Researcher: The target is a bacterial protein with a lysozyme inhibitor LprI-like N-terminal domain, and the site is a mostly helical surface.

Target: MSSFRHVVIAGLMAAIVQPVLAADEGLSQTFATCMDQAGGVTPSMVECMNAETERQDVRLNKTYKDIMAGLSPERKKQLQEAQRLWLKYRKANCDFYYDPDGGTIARVSANDCFMSATAARAKELEAFKQQE

Starting nanobody: QVQLVESGGGLVQPGGSLRLSCAASGFPINWYHNYWVRQAPGKGPEWLSHMSISGGTIKYTDSVKGRFTISRDNAKNTLYLQMNSLKPDDTAVYYCVARIAHDLEELYWGQGTQVTVSS

Modeller: Numbering is sequential along each chain, not an antibody scheme. The structures and effects I describe are all computed, with no experiment behind them. Each variant is compared with the template, the best design so far.

Researcher: What about W31M/S54N? The binder's Trp31, in CDR1, packs against target Cys94, Asp95, Ala110 and Phe114 and hydrogen-bonds to Asn111. Its Ser54, in CDR2, touches target Ala51 and bonds to Glu54.

Modeller: That is predicted to diminish binding greatly, leaving no reliable pose. Methionine lacks tryptophan's broad ring and hydrogen-bond donor, though either edit could be responsible.

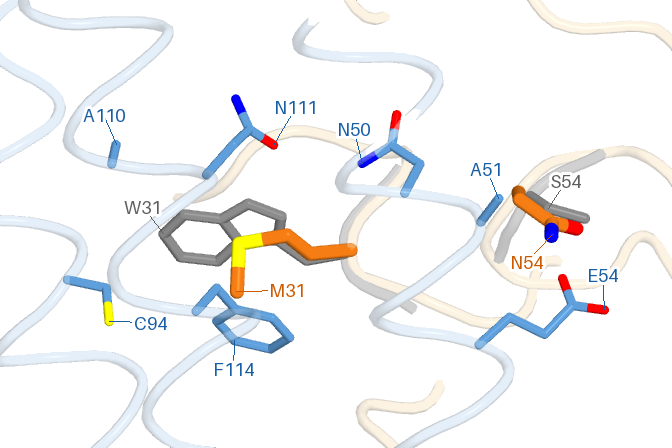
W31M/S54N overlaid near target Glu54, Asn111 and Phe114, with old side chains gray, new ones orange and target residues blue. Here and below, any dashes link polar atoms that lie close in one sampled model; the text follows the consensus of the predictions, so the two can differ.

Researcher: And P28I/H102S? Binder Pro28 rests on target Tyr98, while His102, in CDR3, grazes Asn61.

Modeller: The pair is predicted to boost binding greatly and becomes the template. Both positions keep the same partners. Isoleucine may fit the tyrosine ring better, but the contacts don't explain the gain.

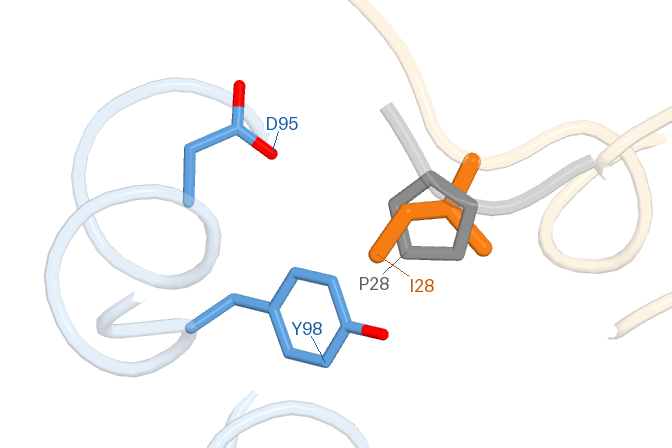
P28I beside target Asp95 and Tyr98.

Researcher: I100P/S102H? Binder Ile100 leans on target Leu87, and Ser102 skims Asn61.

Modeller: Predicted binding is diminished. His102 reaches target Tyr64, Gln83 and Leu87, but Pro100 has no steady contact, and binder Tyr32 leaves target Phe114. Proline may reshape CDR3 unfavorably.

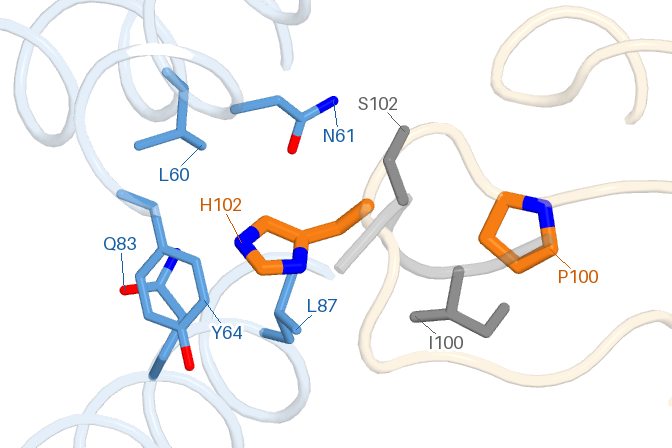
I100P/S102H near target Tyr64, Gln83 and Leu87.

Researcher: G26Q/Y32W? Binder Gly26 bonds through its backbone to target Lys91, and Tyr32 lies against Phe114.

Modeller: These edits are predicted to diminish binding sharply. The backbone bond survives and Trp32 touches both target residues, so the contacts offer no explanation. Perhaps CDR1 needs glycine's flexibility or cannot fit the larger ring.

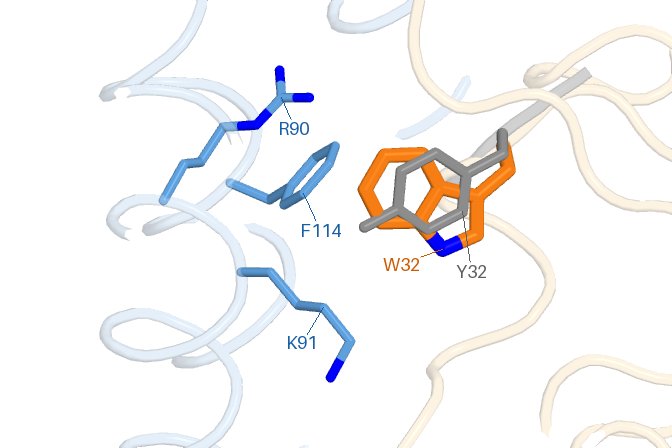
Y32W near target Arg90, Lys91 and Phe114.

Researcher: S102H/E105D? Binder Ser102 only brushes target Asn61, and Glu105 has no steady partner.

Modeller: This variant is predicted to boost binding, so it is the new template. Neither position gains a contact, but binder His33 now bonds to target Asp57, suggesting an indirect effect on the loops.

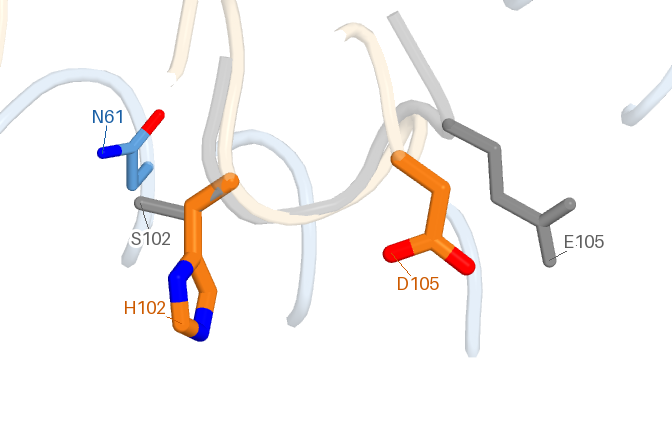
S102H/E105D with target Asn61.

Researcher: I100E/H102S? Binder Ile100 now sits lightly against target Leu87 and Arg90, and His102 against Asn61.

Modeller: Binding is predicted to diminish greatly. Glu100 forms a salt bridge with target Arg90 and Ser102 meets Leu87, but binder Tyr32, His33 and Ile53 lose contacts. The bridge apparently doesn't repay those losses.

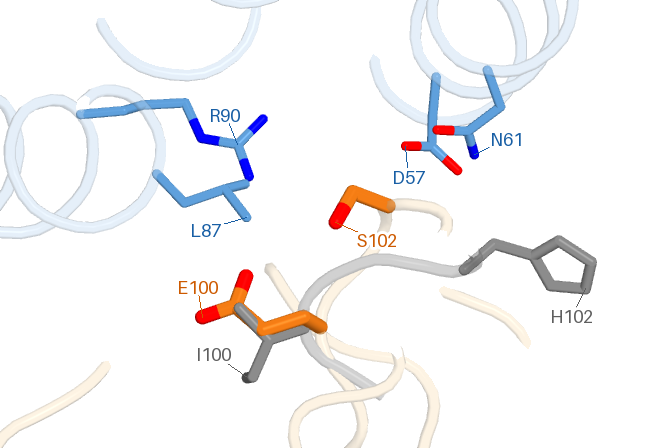
I100E/H102S near target Asp57, Leu87 and Arg90.

Researcher: S52Y/I100V? Binder Ser52 hydrogen-bonds to target Glu54, and Ile100 makes those same light contacts.

Modeller: Predicted binding diminishes steeply. Val100 keeps the light contacts, but Tyr52 merely packs against target Glu54, and binder Ile53 loses its backbone bond there. The bulky ring may disturb CDR2, though valine's share isn't isolated.

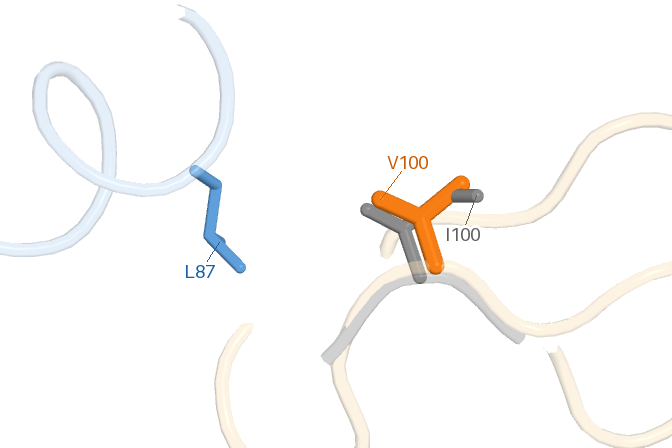
I100V beside target Leu87.

Researcher: G26Y/S54Q? Binder Gly26 bonds to target Lys91, and Ser54 holds target Glu54 through both backbone and side chain.

Modeller: Together they are predicted to diminish binding substantially. The backbone bonds remain, but Gln54 trades the side-chain bond for broader packing, and binder His33 releases target Asp57. Serine's short hydroxyl probably suits the carboxylate better, and losing glycine may also cost something.

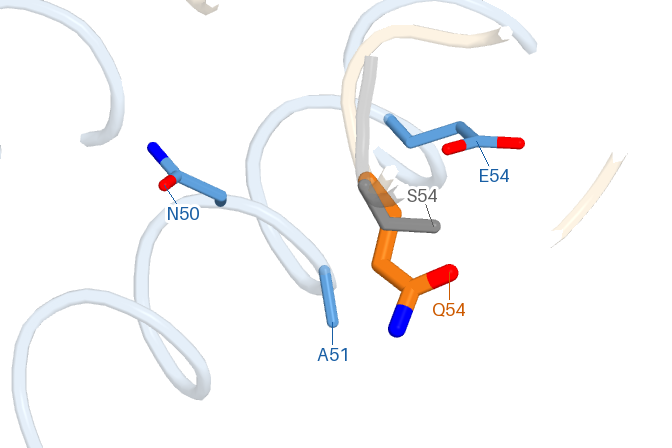
S54Q near target Asn50, Ala51 and Glu54.

Researcher: W31L/L104F? Binder Trp31 occupies the patch around target Phe114, while Leu104 lies on Gln80 and Gln83.

Modeller: The variant is predicted to diminish binding heavily, and no dependable pose emerges. Leucine cannot supply the bond to target Asn111, so greasiness alone may be insufficient, although Phe104 could also interfere.

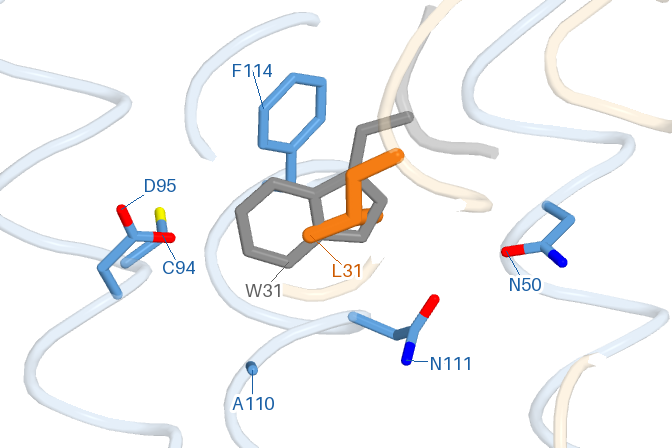
W31L near target Cys94, Ala110, Asn111 and Phe114.

Researcher: N30L/S52E/L104H? Binder Asn30 bonds to target Asn50, Ser52 bonds to Glu54, and Leu104 touches Gln80 and Gln83.

Modeller: Predicted binding is much diminished, with the pose uncertain. Leucine removes a hydrogen-bonding group, and Glu52 would put like charge beside target Glu54. Any of the edits could contribute.

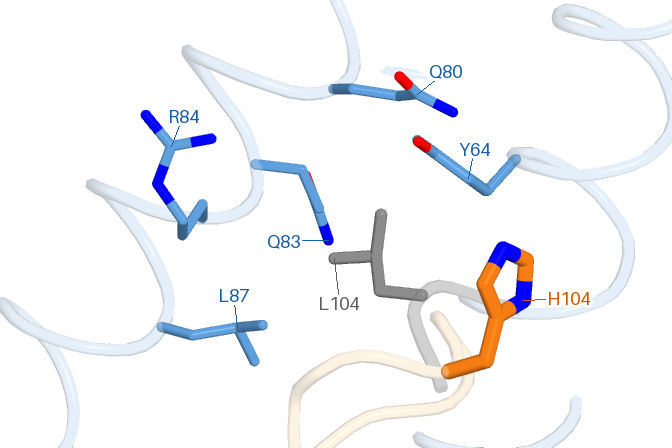
L104H overlaid near target Gln80, Gln83 and Arg84.

Researcher: S52Y/A101F? Binder Ser52 has its bond to target Glu54, and Ala101 touches Leu87.

Modeller: Binding is predicted to stay about level, and the template stands. Phe101 spreads across target Leu60, Asn61, Tyr64, Gln83 and Leu87, while CDR2 again loses bonds to Glu54. The added packing may offset that loss.

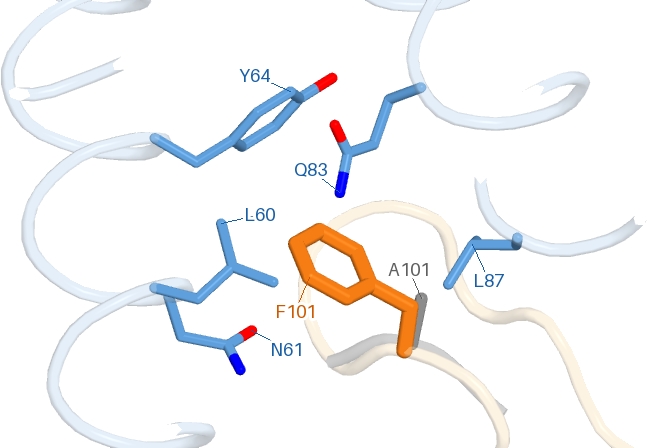
A101F among target Leu60, Tyr64 and Leu87.

Researcher: W31A/S54R? Binder Trp31 covers target Cys94, Ala110 and Phe114, and Ser54 bonds to Glu54.

Modeller: That is predicted to diminish binding drastically, with no trustworthy pose. Alanine would leave the patch bare, and arginine, despite its complementary charge, may be too long for serine's place.

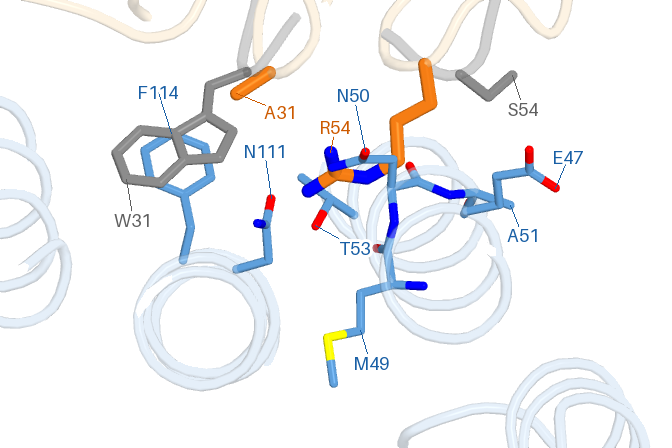
W31A/S54R overlaid near target Asn50, Ala51, Asn111 and Phe114.

Researcher: F27Y/S52R/I53D? Binder Phe27 grazes target Lys91, Ser52 bonds to Glu54, and Ile53 packs against target Thr53, Glu54 and Asp57.

Modeller: The combination is predicted to diminish binding greatly, and its placement is unclear. Aspartate would face the target's acidic side chains, which is one plausible cause.

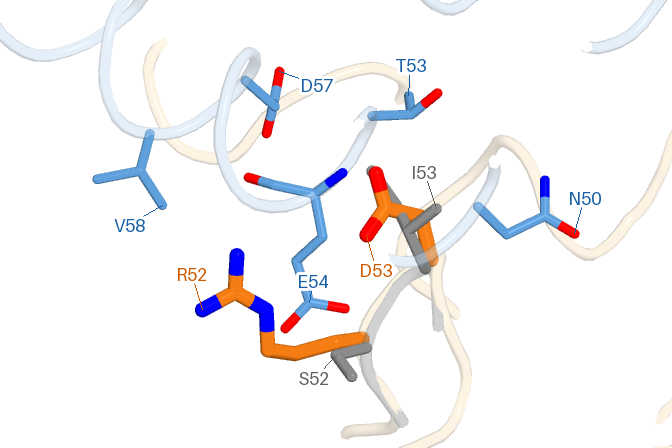
S52R/I53D overlaid near target Thr53, Glu54 and Asp57.

Researcher: I100A/D105E? Binder Ile100 brushes target Leu87 and Arg90, while Asp105 has no lasting contact.

Modeller: Predicted binding diminishes markedly. Neither new residue engages the target. Binder Ala101 reaches target Asp57 and Asn61, but binder Tyr32, His33 and Ile53 lose contacts, suggesting that the loops settle differently.

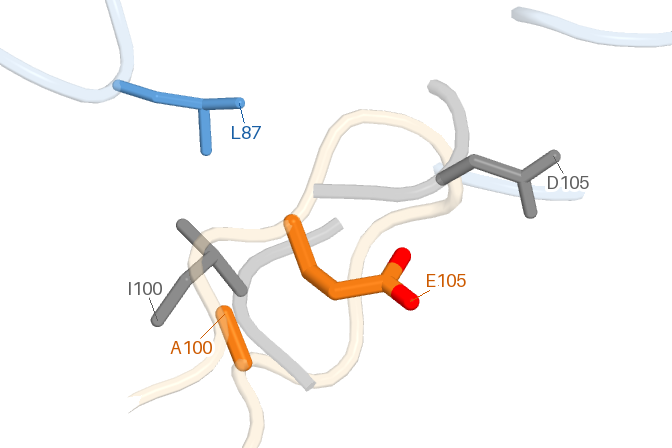
I100A/D105E with target Leu87.

Researcher: G26H/S52G/S54M? Binder Gly26 bonds to target Lys91, and both serines bond to Glu54.

Modeller: These are predicted to diminish binding severely, without a credible pose. Removing both hydroxyls probably leaves the target's carboxylate poorly satisfied, though His26 may contribute.

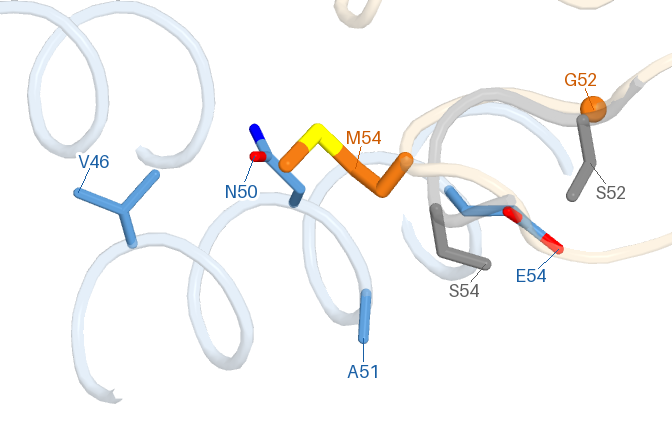
S52G/S54M overlaid near target Asn50, Ala51 and Glu54.

Researcher: G26K/I53D? Binder Gly26 meets target Lys91, and Ile53 lies against Thr53, Glu54 and Asp57.

Modeller: Binding is predicted to diminish greatly, and the pose is unresolved. Each edit puts a charge near a like charge on the target, so repulsion is plausible at either end.

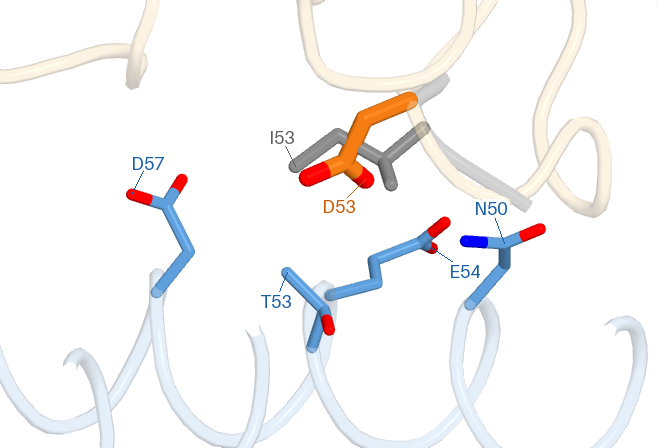
I53D overlaid near target Thr53, Glu54 and Asp57.

Researcher: N34L/I100E/H102S? Binder Asn34 has no steady target contact, Ile100 skims target Leu87 and Arg90, and His102 skims Asn61.

Modeller: This is predicted to boost binding and becomes the template. Glu100 bridges to target Arg90, while Ser102 bonds to Asp57 and Arg90 and packs against Leu60 and Trp86. I100E/H102S fared far worse on the same template, so N34L makes the difference. Leu34 has no steady target contact either, so it probably acts within the nanobody, helping to position CDR3.

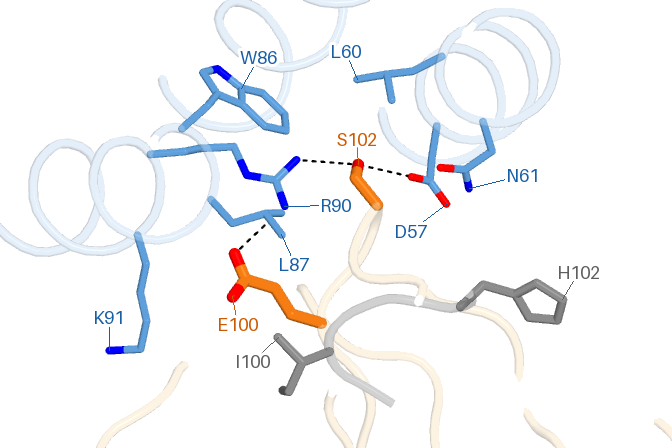
I100E/H102S near target Asp57, Trp86 and Arg90, with the earlier binder laid onto the new pose.

Researcher: Which design is best overall?

Modeller: That one, carrying P28I/N34L/I100E/H102S/E105D. It is predicted to boost binding greatly over the start, and its modelled interface is confident.

Best design: QVQLVESGGGLVQPGGSLRLSCAASGFIINWYHLYWVRQAPGKGPEWLSHMSISGGTIKYTDSVKGRFTISRDNAKNTLYLQMNSLKPDDTAVYYCVAREASDLDELYWGQGTQVTVSS

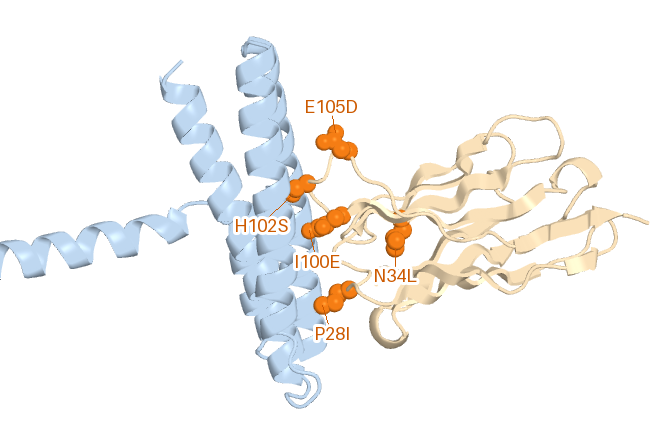
The whole final complex, with the target pale blue, the binder pale orange and side chains that differ from the start as orange spheres.

Researcher: What does this target want from a binder?

Modeller: In CDR1, the predictions favor Trp31 on target Cys94, Ala110 and Phe114, bonded to Asn111. Around it they favor Gly26 at target Lys91, hydrophobic Ile28 on Tyr98, and polar Asn30 between Asn50 and Asn111. In CDR2, they favor the small hydroxyls of Ser52 and Ser54 at target Glu54, with uncharged Ile53 between them. In CDR3, acidic Glu100 and small, polar Ser102 suit target Arg90 and Asp57, but are favored together only with binder Leu34 present.

They argue against shrinking binder Trp31, replacing Gly26, removing the CDR2 hydroxyls or putting acids beside target Glu54 and Asp57. Those edits always came with others, so their individual costs remain uncertain.